Scientist: The target is a PaaI family thioesterase from Burkholderiaceae: MFELSCADLQAICRQVFPPLVQSLELEVTSANGGVVEVRMPITKYTARPDGVMSGQALCSLADTAMVLALTSAIGEFRPIATVDLRVTFMGAVRDTDAIATATVERVGASLAFVSMVVTSQEGRVAVRASATFAMPRESGAKEKAA

The starting minibinder is: SRHPARLFLFLLEALIYQFYEQGINDKETADEKFDFLIEAFGEEFADFIAELRAEVAANLGDADALDEVFREYIEKFKEENQ

Predicted complex (target, then binder):
């Protein structure tokens, strides 16, 4: 089974996600069939003036990283829709880049379950997220795209 | 390892889905989608992209014709990259 590389996932990110996500300057740093590491640099777009990463940026990182992990696990194009997203802010991400690890927990016929964590420099979980994604039926999708 | 043809097919299918989802029927918006695809691959697949872009442009506003163009080019790409 062939896997999409970090470079492949980076190219997909540029194609699929809107300018808001592009403004986060995300870097895919590791990809291994359903486990993806994504770095979100600390910038004026991702952090408050006091150096704490904004909850809005972290929510965007969570949704995006989990979609990339699911894409990595599937290895081919499918429309993916977020059904729910839960983000728990357990500690601040302060004065540093956010390193997210997204992990596919289960892929069913129509639903997939994915999780993500951001850990602090001390190794504690700063942000935990989970999501459910719907995957429309694969048959006929190519013929109906026009 | 990188698989150029597999990535290209992925991104081509994503582009087609965007045409459907967004109801793209004008040349400027269509060209923007193809510009993203070209950026990802540079000169690789350039002739294929140029042909598809021209066929799409000729059929904008005709959903059935666009569907036939997209289907034809997906089949063509898969055959050439077996």

Where do they meet?

Colleague: The binder's first helix lies across the target's F2, D8, I12, Q15 and T71 and a loop bearing E76, F77 and P79. Its second helix reaches the target's R14. Structures and outcomes here are all computed, and no affinity is measured. Each candidate is compared with the template, the best design so far.

Scientist: What does the swap Y17M do in the binder's first helix?

Colleague: It scores far below the template. Y17 rests against the target's F77 and P79, and with methionine the binder has no reliable placement. A flexible chain probably cannot replace a broad aromatic face against those two rings.

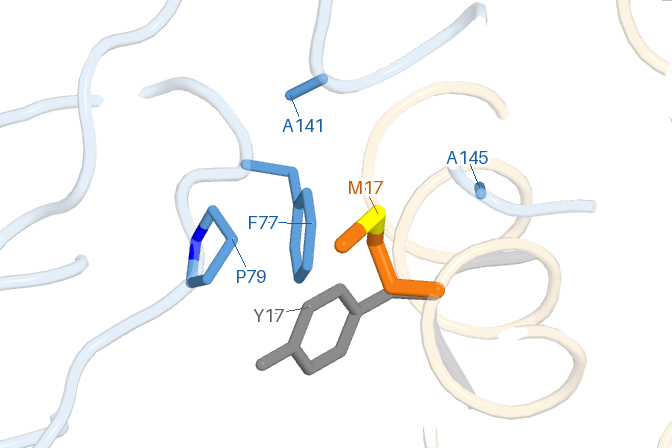
Y17M overlaid on the template's pose near target F77 and P79, with the old side chain gray, the new one orange and target residues blue. Only one of the repeated predictions is pictured each time, with dashes for its possible hydrogen bonds; the text counts only contacts that most of the models share.

Scientist: And E13K, one turn earlier?

Colleague: The ranking is about the same, so E13 stays. Both side chains lean on the target's F77, presumably through their carbon stems, which would explain why reversing the charge matters little.

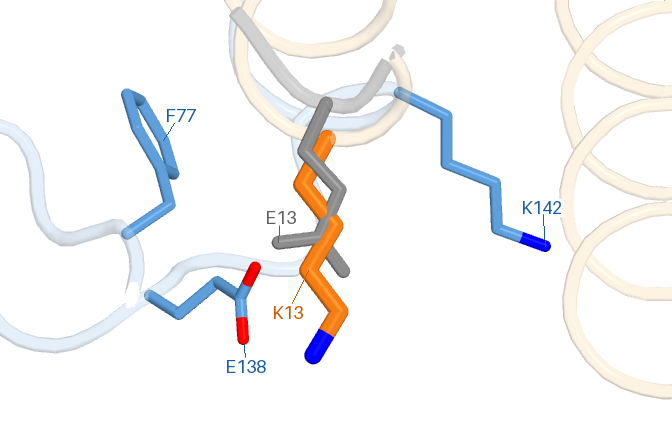
E13K with target F77, E138 and K142.

Scientist: What about E21D?

Colleague: The calculation has no real preference. This swap shortens an acidic side chain in the first helix, and neither version keeps a steady hold on the target.

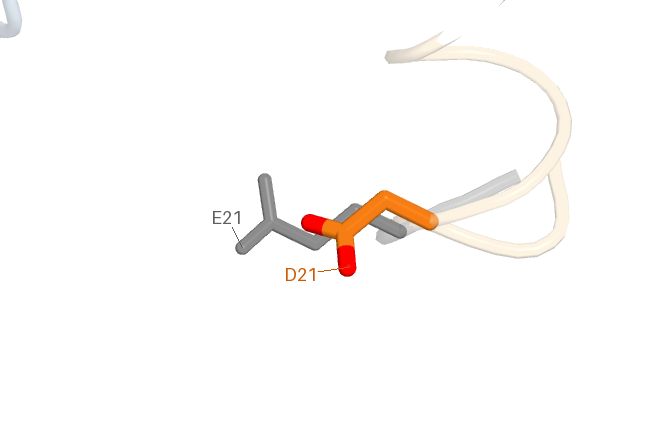
E21D, with no target residue near enough to draw.

Scientist: How does F10R fare?

Colleague: It is heavily disfavored. F10 nestles among the target's I12, T71, E76 and F77, whereas the arginine candidate finds no convincing pose. Burying a charge in that largely nonpolar patch is probably costly, even with E76 nearby.

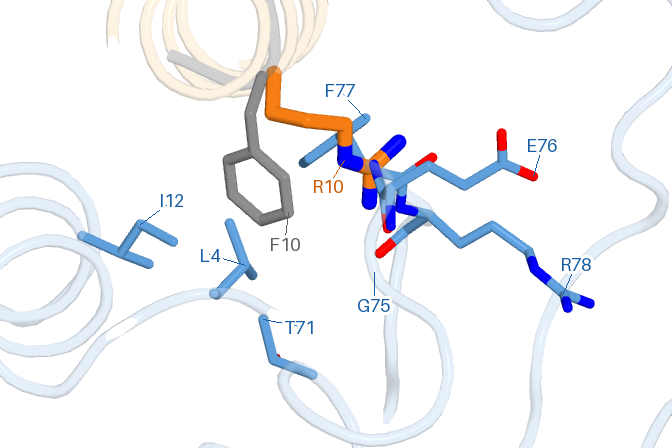
F10R overlaid on the template's pose, with target I12, T71, E76 and F77.

Scientist: What happens with L7K?

Colleague: The modelled interaction gets weaker. L7 sits against the target's D8 and I12, and with lysine the placement becomes uncertain. Pairing with D8 might seem attractive, but leucine's nonpolar fit against I12 appears to be worth more.

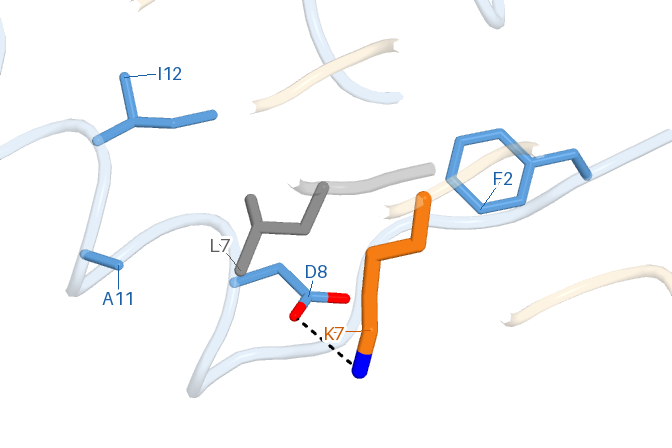
L7K with target F2, D8, A11 and I12.

Scientist: And I16V, in the same helix?

Colleague: It scores level with the template. Neither isoleucine nor valine touches the target consistently, so trimming one carbon removes no contact.

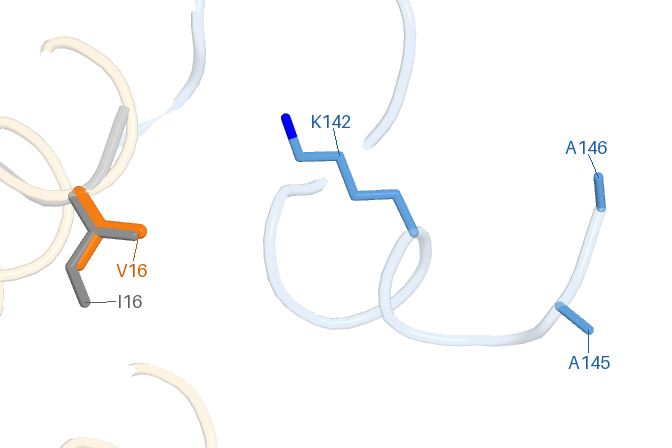
I16V with target K142, A145 and A146.

Scientist: What does D67N do in the binder's fourth helix?

Colleague: The rank hardly moves. The swap removes a negative charge, but neither residue has a lasting partner on the target.

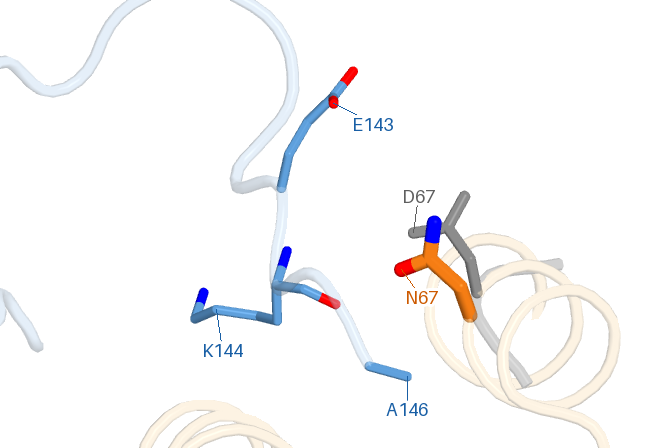
D67N with target E143, K144 and A146.

Scientist: Back in the first helix, what about F19E?

Colleague: That candidate ranks much lower. F19 has no steady target contact, yet glutamate leaves the binder without a dependable pose. Contacts don't explain this, though the ring may support the binder's own fold.

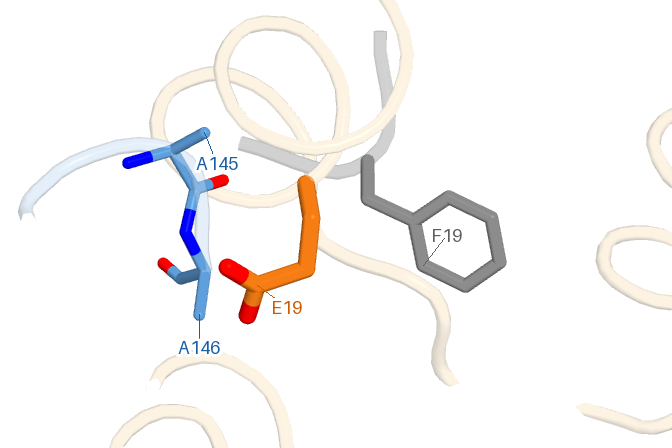
F19E overlaid on the template's pose, with target A145 and A146.

Scientist: How about F10W?

Colleague: The calculation strongly disfavors it. Phenylalanine's fit among the target's I12, T71, E76 and F77 gives way to an unresolved placement. Tryptophan is also aromatic, so its extra bulk is the likely problem.

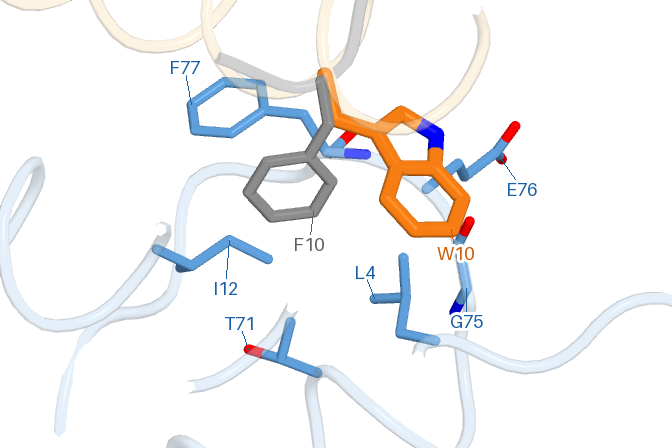
F10W overlaid on the template's pose, with target I12, T71, E76 and F77.

Scientist: And L7N?

Colleague: It scores well below the template. No trustworthy pose remains once asparagine replaces the leucine lying on the target's D8 and I12. A short polar amide is probably poor cover for I12.

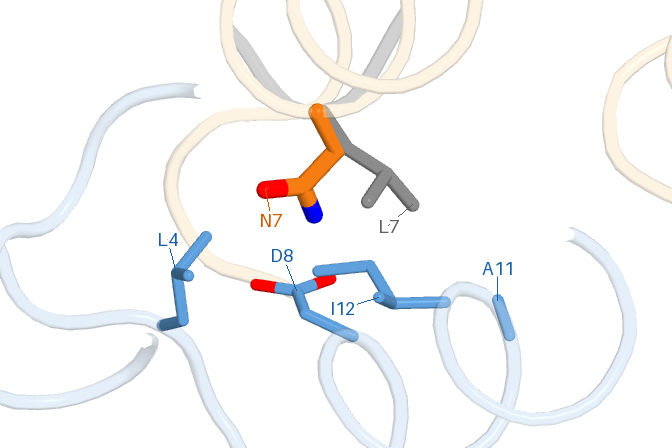
L7N overlaid on the template's pose, with target L4, D8, A11 and I12.

Scientist: What does P4A do near the start of the first helix?

Colleague: It ranks higher and becomes the template. Neither residue holds steady contact with the target, but the pose shifts and the binder's L11 backbone gains a hydrogen bond to the target's Q15. The benefit looks indirect, perhaps because removing proline's rigid ring lets the helix settle differently.

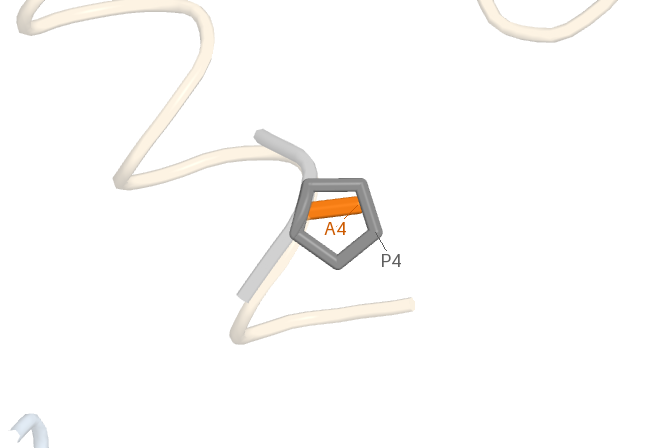
P4A, with no target residue near enough to draw.

Scientist: With A4 in place, how does E13K do?

Colleague: It again scores about even, and E13 stays. Either residue still rests on the target's F77, with no apparent preference for charge.

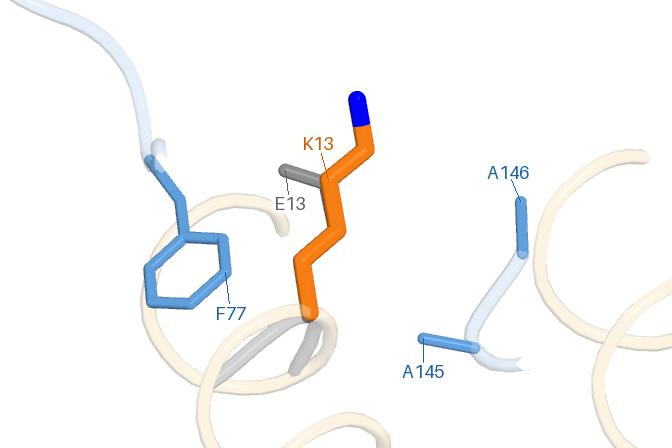
E13K with target F77, A145 and A146.

Scientist: What about F10I?

Colleague: The modelled interaction is essentially unchanged, and the template keeps F10. Isoleucine retains the target's E76 and F77, gives up I12 and T71, and picks up F2. Taken with arginine and tryptophan, this suggests the position needs a moderately sized hydrophobic group, with or without a ring.

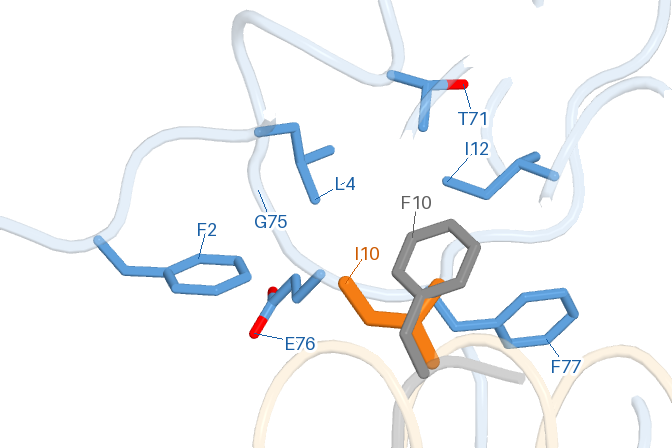
F10I with target F2, I12, T71, E76 and F77.

Scientist: And A14M, one turn along?

Colleague: The modelled interaction gets much weaker. A14 tucks against the target's F77, and with methionine the binder cannot be placed with confidence. The helix probably approaches too closely here to leave room for a long side chain.

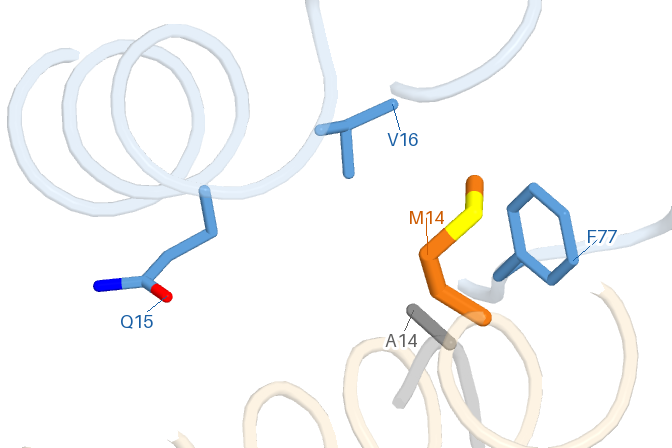
A14M with target Q15, V16 and F77.

Scientist: How does I16R compare?

Colleague: The calculation favors it, so the template now carries P4A/I16R. Where isoleucine had no steady partner, arginine forms a salt bridge with the target's E138. Its length and charge plausibly provide a reach that isoleucine and valine lack. Elsewhere, the binder's K33 gains a hydrogen bond to the backbone of target Q15, and its F36 meets target A11, while its L11 loses the bond to Q15. The bridge may therefore be only part of the reason.

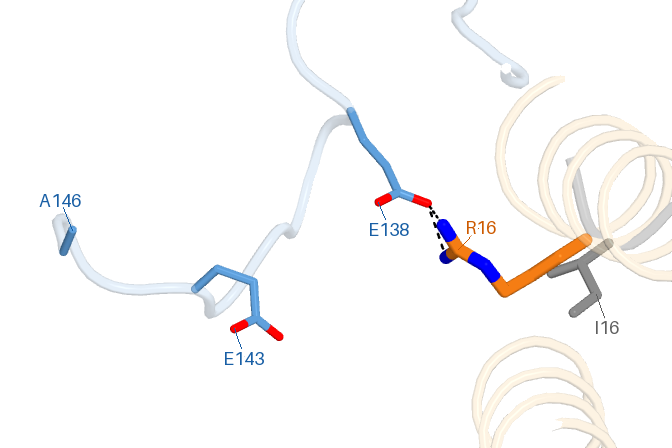
I16R with target E138, E143 and A146.

Scientist: What about F36V, in the second helix?

Colleague: It scores above the template and is carried forward. F36 touches the target's A11, R14 and Q15, while valine keeps only R14 and Q15. The backbones of the binder's K33 and L37 both gain hydrogen bonds to Q15, suggesting that the smaller side chain lets this helix sit closer.

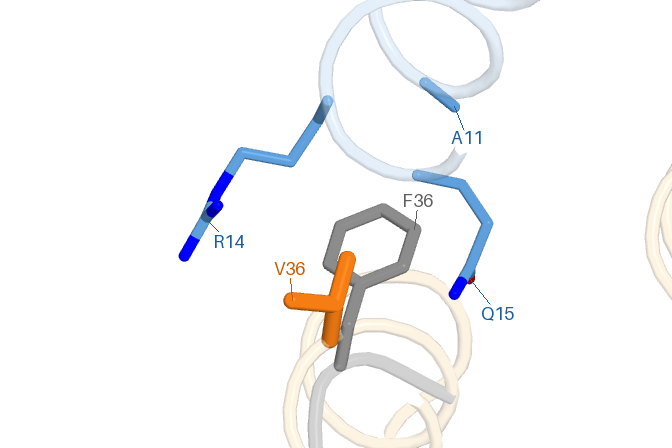
F36V with target A11, R14 and Q15.

Scientist: How does F10R fare on this template?

Colleague: It ranks far lower here too. The F10 contacts with the target's I12, T71, E76 and F77 are replaced by no credible pose. The accumulated swaps don't appear to make a charge any more welcome there.

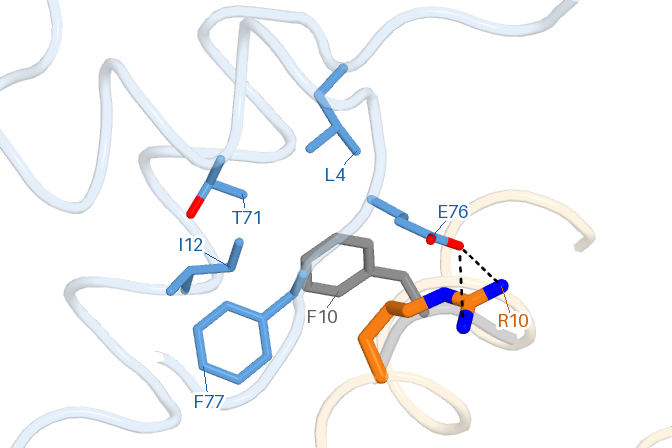
F10R with target L4, I12, T71, E76 and F77.

Scientist: And L7G?

Colleague: It is sharply disfavored. Leucine covers the target's D8 and I12, but glycine only grazes L4 and D8. The pose shifts, and the binder's H3 loses its packing against target F2 and D8, along with its hydrogen bond to D8. New contacts from binder F10 to target L4 and binder L11 to target A11 don't compensate. As with lysine and asparagine, losing leucine's hydrophobic bulk is the likely cost, and glycine may also loosen the helix.

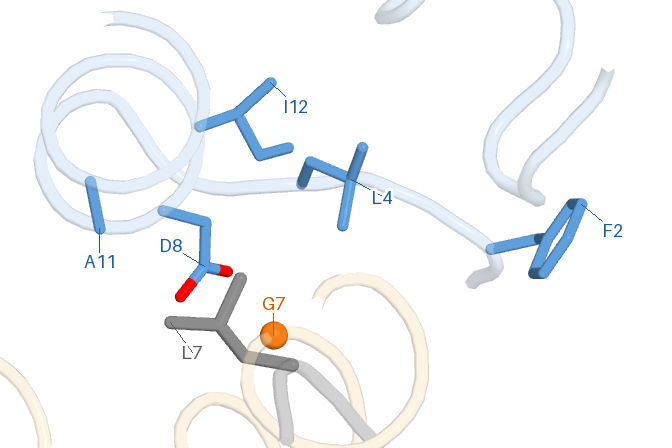
L7G with target F2, L4, D8, A11 and I12.

Scientist: Which design comes out best overall?

Colleague: P4A/I16R/F36V, which ranks far higher than the start and has a confidently predicted interface. Its sequence is: SRHAARLFLFLLEALRYQFYEQGINDKETADEKFDVLIEAFGEEFADFIAELRAEVAANLGDADALDEVFREYIEKFKEENQ

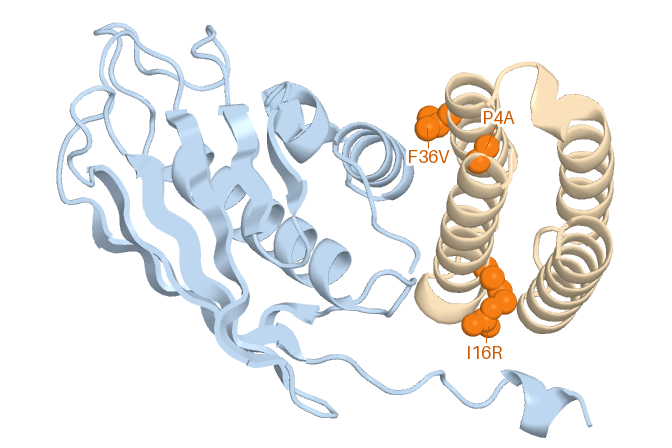
The final complex, with the target pale blue, the binder pale orange and side chains that differ from the start as orange spheres.

Scientist: So what does this target want from a binder?

Colleague: The predictions favor a close-fitting, mostly nonpolar face on the first helix, covering the target's I12 and F77. On the binder, that means leucine at 7, phenylalanine or isoleucine at 10, a small alanine at 14 and tyrosine at 17, while position 13 accepts either charge. Around that face, binder H3 and R6 lie on target F2, binder L11 meets target I12 and Q15, and binder Q18 bonds to the backbone of target V16, though no swap tests these.

On the second helix, the calculation prefers the compact valine at 36, flanked by backbone hydrogen bonds to target Q15, with binder E39 pairing with target R14. It also favors alanine at 4 and arginine at 16, although the bridge to target E138 is not among the final design's steady contacts.

The swaps to avoid, by these predictions, are polar residues or glycine at 7, arginine or tryptophan at 10, and methionine at 14 or 17. Glutamate at 19 is disfavored too, even though that position has no steady contact with the target.